# Side-chain substitutions in a nanobody against phosphoribosylglycinamide formyltransferase

A surface that mixes nonpolar and charged groups poses a chemical problem: a binder must cover the nonpolar parts without depriving nearby charges of water or a polar partner. This site on phosphoribosylglycinamide formyltransferase from Bacillota presented such a mixture, with proline, leucine and valine lying beside aspartate and lysine across a helix, a strand and adjoining loops.

Target sequence: MAKKRIVVFASGRGSNAEALYKATKDGAINGEFVGAVCDKPDAPFVLTAKSWNIPVIVADRGSFATQADFEAYITERIAPLRADLICLAGFMRILSGRFIKPYENRIINIHPALLPSFKGLHGQKQAFDAGVKIAGCTVHFVVPDMDAGPIIVQDTVPVLEEDTADTLAARILTKEHPAYIKAVSLFCDDKLEVAGNKVRIKA

Starting nanobody sequence: QLQLVESGGGLVQAGGSLRLSCTASGSAYVMGWFRQGPGKEREFVASINVRKGSTFYVDSVKGRFTISRDNAKNTLYLQMNSLKSEDTAVYYCAAVKNPHSGGVDHWGKGTRVTVSS

Folding the sequences together gives this model.
């Protein structure tokens, strides 16, 4: 059985990408990283990804006149990698429908809120400011509508009376890595079936 | 042909400090430190953008480790304070000359840090 080919996208530190990488090396994920994309040339993720001895594509958004040119540059360079799966791991750029369509049901993202609540930037802070008692994270397939794709895995944390937005974000992060690993493992084992806006996990 | 030479490793008691140095033979775009503990994969510790001076750290070392660079000496430093036993590792200096090329362009040979309890 051939391992699934994974390309990972990140904008900053890429801590979720590191967790996924380790999981491919220790066998928790039956897949392999075949490339990385970063939109910030000075992000630590560039150095980390290069240390994995895989192709690293750096696509500085500011170097392109349009979003379309930016996405075309990425598409051209990842196509030879023949990705089965794209994992967004703290990637701060919105991808257009044109980019997503060839990868339908093959792009996964993690969002630090319990979708469909608190879409968009700073989901942890949105949740904290809203006064919720339960927060968490959501791993989902990416569709053109932001944070609206079929949900694969969710996990929860309590919001504590003494929390700040930062301490809540840190607690959510403790659930993000395992949740993302679980979702990607299920994908790589062909256990996910998309039906409309729902994902069924096969036995 | 960038060459990286690390120094400053050693044996230190928990709670102590060490300062690692990495002298580079030429310029780089980003420099950083990685470490590899016994039986573990090599992991990112800290990085610095050479021109802009911006820095990044793995969470486990924030507040304890400081990366810096002396442009005149072309030397990268890692000041490690409040050392813990889990900081025991071989520390590697790494450099990227061109962010668009594959792989880490250059690695040092490493310097060993042992933190005793």
């Amino acid at each position: 059985m051939a391992k699934k080919r994974i390309v990972v996208f990140a904008s900053g530190r890429g801590s979720n990408a590191e967790a996924l990488y380790k999981a491919t090396k220790d066998g928790a994920i039956n897949g392999e990283f075949v490339g990385a994309v970063c939109d910030k040339p000075d992000a630590p993720f560039v150095l980390t990804a290069k240390s994995w001895n895989i192709p690293v594509i750096v696509a500085d958004r500011g170097s392109f006149a349009t979003q379309a040119d930016f996405e075309a540059y990425i598409t051209e360079r990842i196509a030879p990698l023949r990705a089965d799966l794209i994992c967004l791991a703290g990637f701060m750029r919105i991808l257009s429908g044109r980019f997503i369509k060839p990868y339908e049901n093959r792009i996964i993202n993690i969002h630090p809120a319990l979708l469909p609540s608190f879409k968009g930037l700073h989901g942890q802070k949105q949740a904290f400011d809203a006064g919720v008692k339960i927060a968490g994270c959501t791993v989902h397939f990416v569709v053109p509508d932001m944070d609206a794709g079929p949900i694969i895995v969710q996990d929860t944390v309590p919001v504590l009376e003494e929390d700040t937005a930062d301490t809540l974000a840190a607690r959510i992060l403790t659930k993000e890595h395992p949740a993302y690993i679980k979702a990607v493992s299920l994908f790589c084992d062909d256990k996910l079936e998309v039906a409309g806006n729902k994902v069924r996990i096969k036995a | 042909q960038l060459q990286l030479v690390e120094s400053g490793g050693g044996l230190v008691q928990a709670g102590g400090s060490l300062r690692l140095s990495c002298t580079a033979s030429g310029s780089a775009y980003v420099m950083g430190w990685f470490r590899q503990g016994p039986g573990k994969e090599r992991e990112f510790v800290a990085s610095i953008n050479v021109r802009k001076g911006s820095t990044f750290y793995v969470d486990s070392v924030k507040g304890r480790f400081t990366i810096s660079r002396d442009n005149a000496k072309n030397t990268l430093y890692l000041q490690m304070n409040s050392l813990k036993s889990e900081d025991t590792a071989v520390y590697y200096c790494a450099a990227v000359k061109n962010p668009h090329s594959g792989g880490v362009d250059h690695w040092g040979k490493g310097t060993r840090v042992t933190v005793s309890s």

All structures and binding effects described here were computed, and none was measured in an experiment.

In the starting model, binder residues V30, F34 and V96 gathered around target L47 on the helix, while binder F44 and F56 met target P44. The binder loop spanning N98 to G103 offered backbone hydrogen bonds to target K50. Each candidate was made from, and compared with, the best design so far, called the parent.

## H100Y

Binder H100 lay against target V58, in the strand, and hydrogen-bonded to its backbone. Substitution with tyrosine was predicted to strengthen binding greatly, and this candidate became the parent. Y100 gave up the hydrogen bond but touched both target V58 and P41, suggesting that a larger ring spanning two nonpolar residues was worth more than the polar contact.

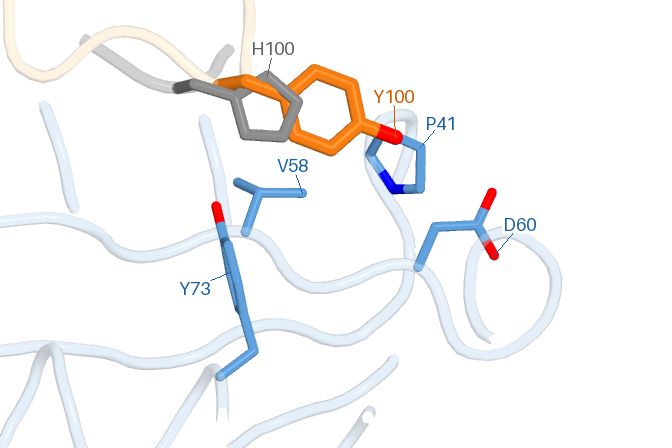
H100Y near target P41, V58, D60 and Y73, with the old side chain in gray, the new one in orange and target residues in blue. Each close-up shows one of several predicted models, with close polar atoms joined by dashes; the text follows the consensus of the predictions, so the two can differ.

## S54E

Binder S54 only grazed target D42, a loop residue. With glutamate there, predicted affinity was essentially unchanged, and the parent was kept. E54 made no lasting target contact, although binder V96 gained one with target V46. The new carboxylate probably avoided the like-charged aspartate by staying in solvent.

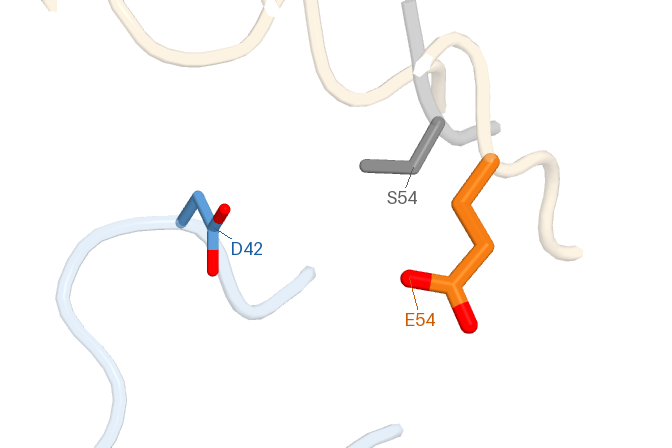
S54E beside target D42.

## K52H

Binder K52 also made marginal contact with target D42. The histidine candidate was expected to be a weaker binder and was set aside. H52 remained at the margin, but binder F44 lost contact with target P44, and binder K62 approached the like-charged target R13. Removing a positive charge near the aspartate may have shifted the pose.

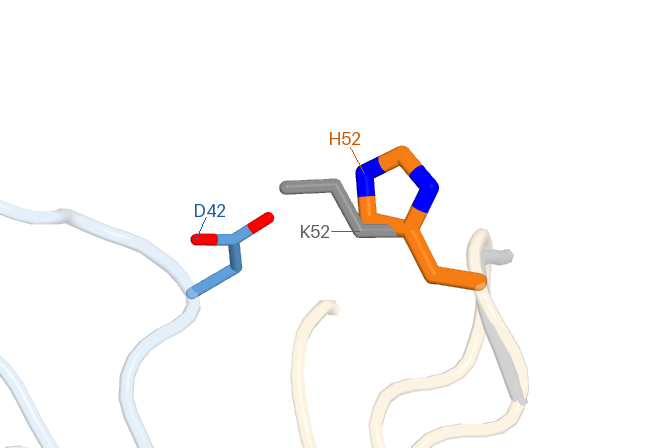
K52H near target D42, with the old binder superimposed on the new pose.

## A94I

Binder A94 scarcely reached target L47. Isoleucine was predicted to stabilize the complex and was carried forward. I94 itself still only brushed the leucine, but binder F44 now rested against it as well. The benefit may therefore have been indirect, with the added bulk organizing neighboring side chains around the helix.

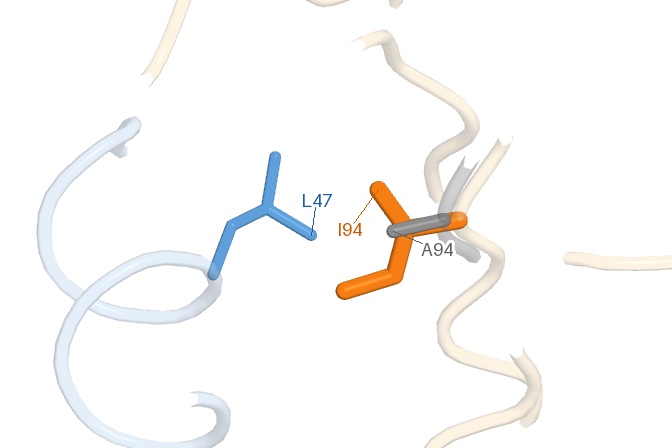
A94I beside target L47.

## V96F

Binder V96 sat against target L47 and K50. Phenylalanine left predicted affinity about the same and was not retained. F96 kept both contacts and added target V46, so any gain in buried surface was perhaps offset by the cost of fitting the ring.

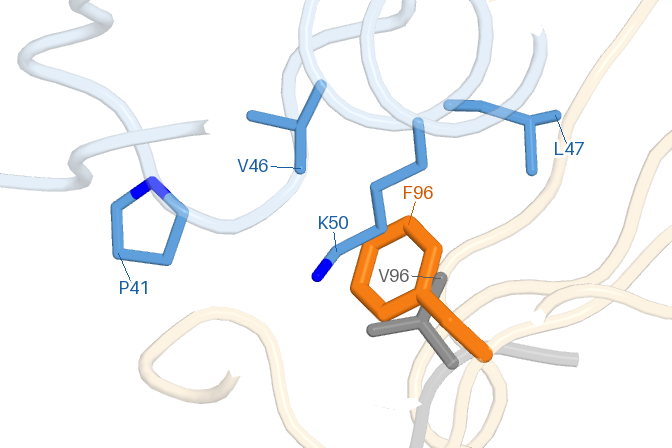
V96F among target P41, V46, L47 and K50.

## G103A

In this parent, binder G103 lay at the edge of contact with target K50. Alanine was predicted neither to strengthen nor to weaken binding, and the parent stood. A103 was equally peripheral, and its methyl group apparently found nothing to cover.

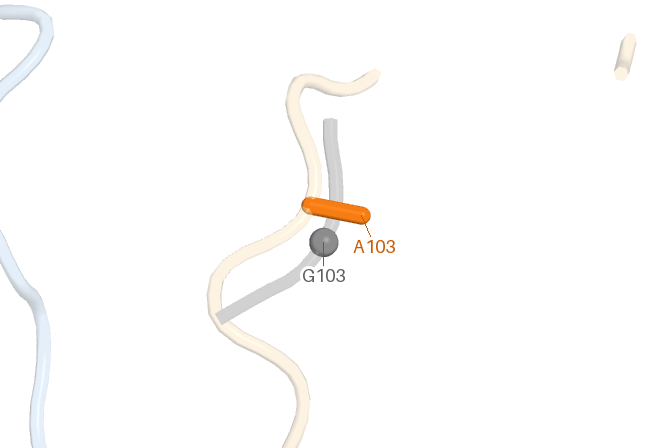
G103A, with no target residue near enough to draw.

## Y100K

Binder Y100 rested on target P41, V58 and D60 in the parent. With lysine, predicted affinity decreased sharply, so tyrosine stayed. K100 only skimmed target V58 and S63 and formed no salt bridge with target D60. A flexible, charged chain seemed a poor replacement for the broad face of the ring.

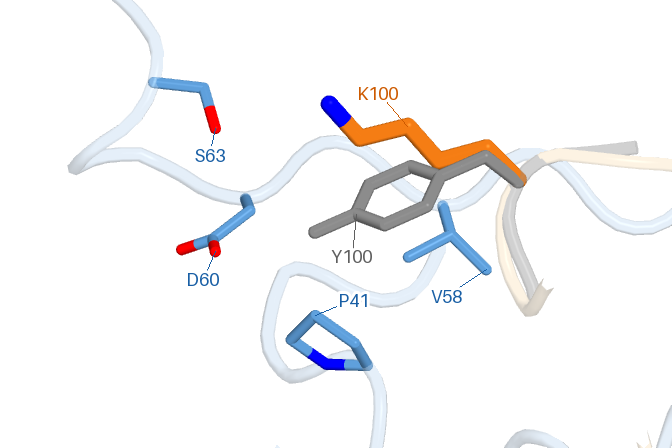
Y100K near target P41, V58, D60 and S63.

## Y100H

This substitution restored the starting histidine in place of binder Y100, which touched target P41, V58 and D60. It was predicted to weaken binding and was dropped. H100 lay on target V58 and regained the hydrogen bond to its backbone, but missed the other two residues. Binder D59 also lost its salt bridge to target R13. Again, the hydrogen bond appeared not to repay the lost coverage.

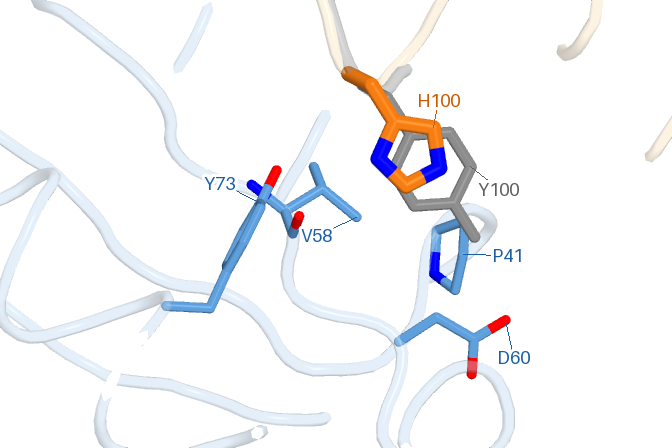
Y100H near target P41, V58, D60 and Y73.

## S54R

Binder S54, still in slight contact with target D42, was replaced by arginine. Predicted affinity increased, and the candidate became the parent. R54 formed a salt bridge with the aspartate. Arginine probably supplied a combination of reach and complementary charge that neither serine nor glutamate could offer.

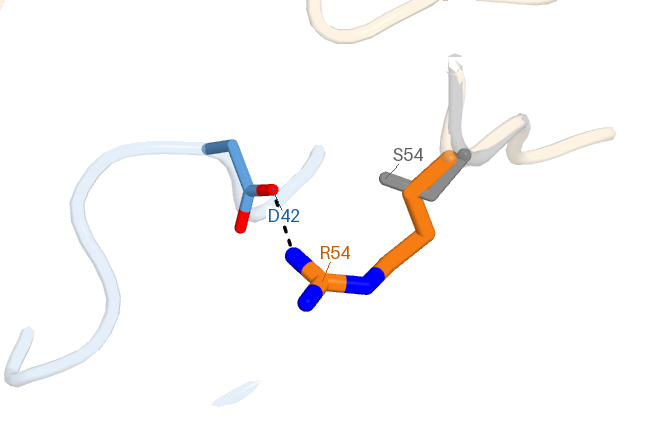
S54R beside target D42.

## Y100N

Binder Y100 spanned target P41 and V58 in the new parent. Asparagine was predicted to destabilize the complex and was not kept. N100 hydrogen-bonded to the backbone of target V58 but lost both nonpolar contacts, while binder F34 gained a contact with target S51. As with histidine, a polar bond seemed insufficient compensation.

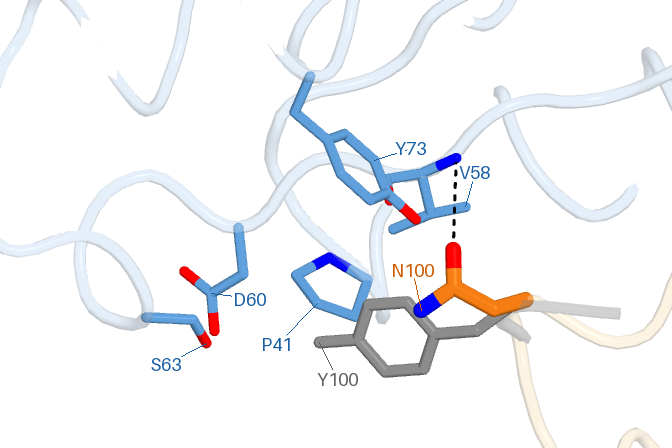
Y100N near target P41, V58, D60, S63 and Y73.

## G102W

Binder G102 made only glancing contact with target K50. The tryptophan candidate was expected to bind about as well as the parent, which was retained. W102 lay against target I54 and P55 and hydrogen-bonded to the backbone of the former. These added contacts did not explain the neutral result.

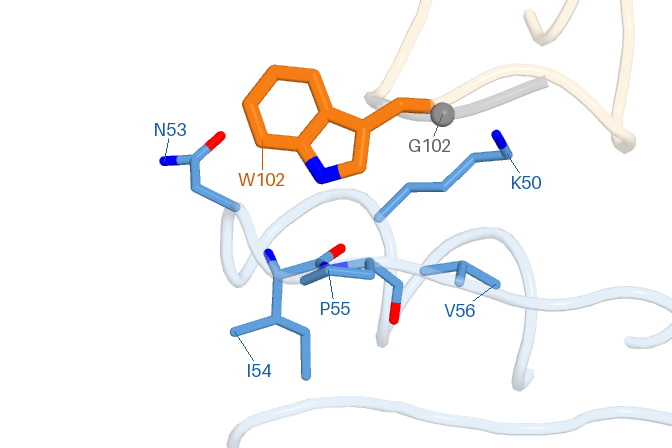
G102W with target K50, N53, I54, P55 and V56.

## Y100R

Arginine replaced binder Y100, whose ring covered target P41 and V58. This candidate was expected to be a weaker binder and was discarded. R100 kept contact with target V58 and hydrogen-bonded to target S63, and binder F34 picked up target S51. Like histidine, lysine and asparagine, arginine missed target P41, a plausible common cause of their disadvantage.

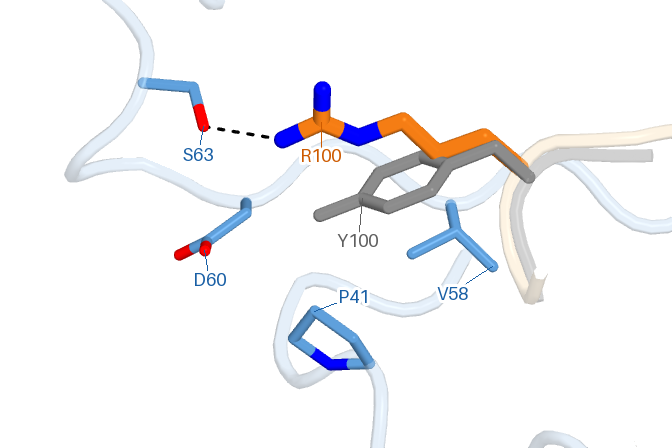
Y100R near target P41, V58, D60 and S63.

## G103T

Binder G103, barely within reach of target K50, was changed to threonine. Predicted affinity hardly moved, and glycine was kept. T103 hydrogen-bonded to that lysine through its own backbone. Together with the alanine result, this suggested that a small side chain here mattered little.

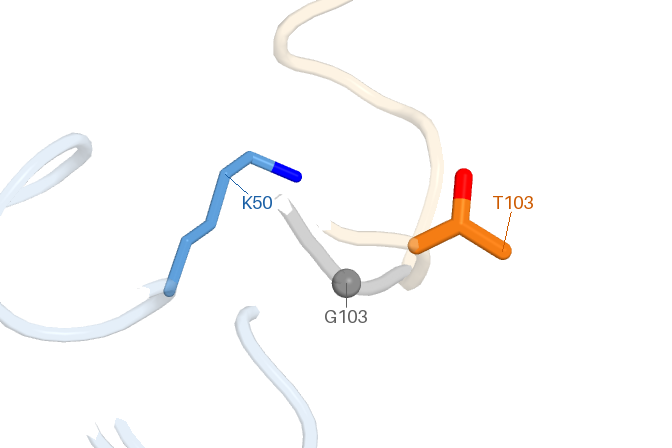
G103T beside target K50.

## P99L

Binder P99 lay against target P41. Leucine was predicted to destabilize the complex severely, so proline remained. L99 touched both target P41 and V58, but binder Y100 lost target P41 and binder Y29 lost target D42. Proline's constrained backbone may have positioned the neighboring tyrosine, or leucine may have crowded it away.

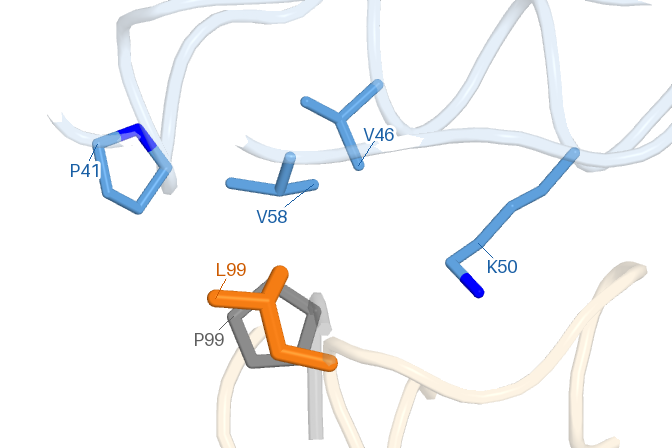
P99L among target P41, V46, K50 and V58.

## F56I

Binder F56 covered target D42 and P44. The isoleucine candidate was expected to be a much weaker binder and was not carried forward. I56 retained only target P44. Nonpolar character alone seemed inadequate, probably because a short, branched chain could not span the same surface as a flat ring.

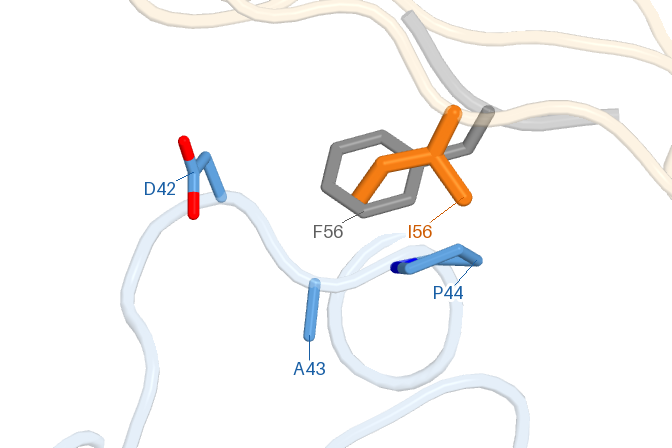
F56I near target D42, A43 and P44.

## N98I

Binder N98 had only faint contact with target K50 in the parent. Isoleucine was predicted to weaken binding greatly and was rejected. I98 had no consistent target contact, and the backbone hydrogen bond from binder S101 to target K50 disappeared. Asparagine may have supported the shape of the binding loop despite touching so little of the target.

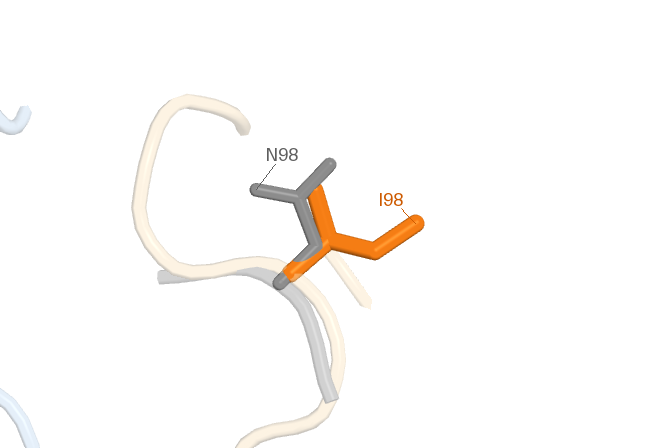
N98I, with no target residue close enough to show.

## S101Y

Binder S101 hydrogen-bonded through its backbone to target K50. With tyrosine, the predicted stability of the complex was much the same, and the parent was kept. Y101 preserved the bond, and the backbone of binder G102 also engaged the lysine. An interaction made by the main chain presumably depended little on this side chain.

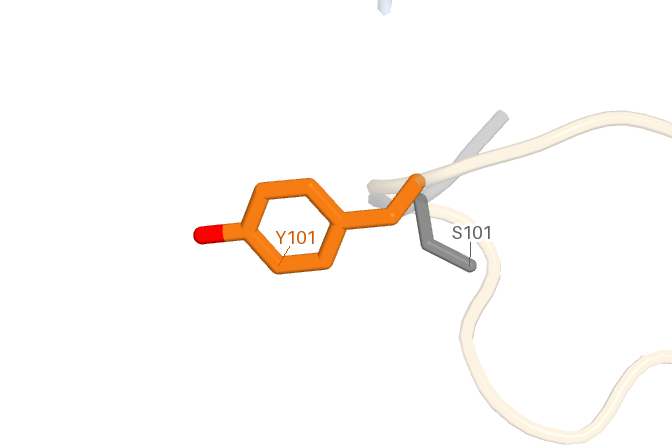
S101Y, with no target residue within drawing distance.

## V104Q

Binder V104 lightly touched target K50. Glutamine produced no clear change in predicted affinity and was not adopted. Q104 hydrogen-bonded to target N53, but this bond may simply have replaced those that both amides would otherwise make with water.

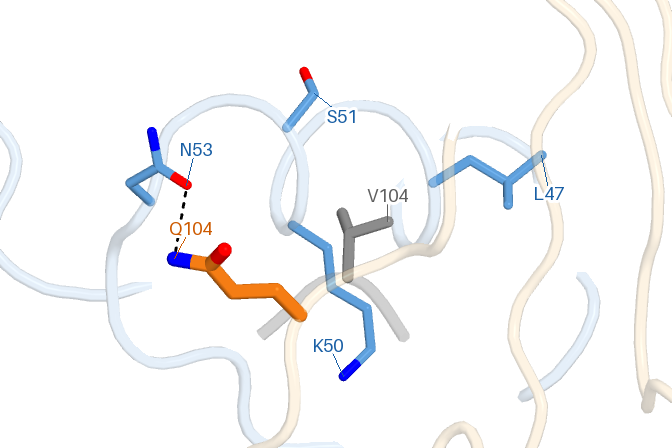
V104Q near target L47, K50, S51 and N53.

## S54R+A94I+H100Y

The best design overall carried S54R+A94I+H100Y. It was expected to be a far stronger binder than the starting nanobody, and its interface was modelled with confidence.

Final sequence: QLQLVESGGGLVQAGGSLRLSCTASGSAYVMGWFRQGPGKEREFVASINVRKGRTFYVDSVKGRFTISRDNAKNTLYLQMNSLKSEDTAVYYCIAVKNPYSGGVDHWGKGTRVTVSS

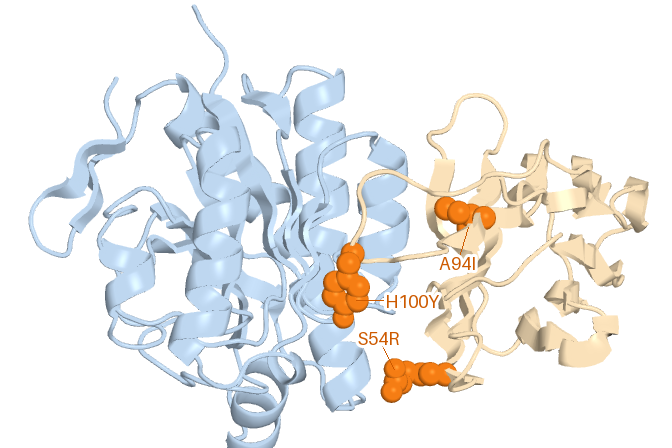
The final complex, with the target in pale blue, the binder in pale orange and the side chains of S54R+A94I+H100Y as orange spheres.

## What the predictions favored at this site

The predictions favored aromatic rings over the target's prolines: tyrosine at binder position 100 to span target P41 and V58, and phenylalanine at binder position 56 to cover target D42 and P44. Near target D42 they preferred positive charge, with binder R54 forming a salt bridge and binder K52 left in place. Target L47 was met by the nonpolar binder residues V30, F34, F44 and V96, and isoleucine was favored over alanine at nearby binder position 94.

The substitutions to avoid were those that removed either ring or replaced binder N98 or P99, which probably shaped the loop presenting Y100 and the backbone hydrogen bond to target K50. Binder positions 96 and 101 to 104 tolerated the substitutions tried without predicted gain, even when new contacts appeared. An added contact was therefore a poor guide on its own, and no hydrogen bond from binder position 100 was predicted to make up for the loss of tyrosine.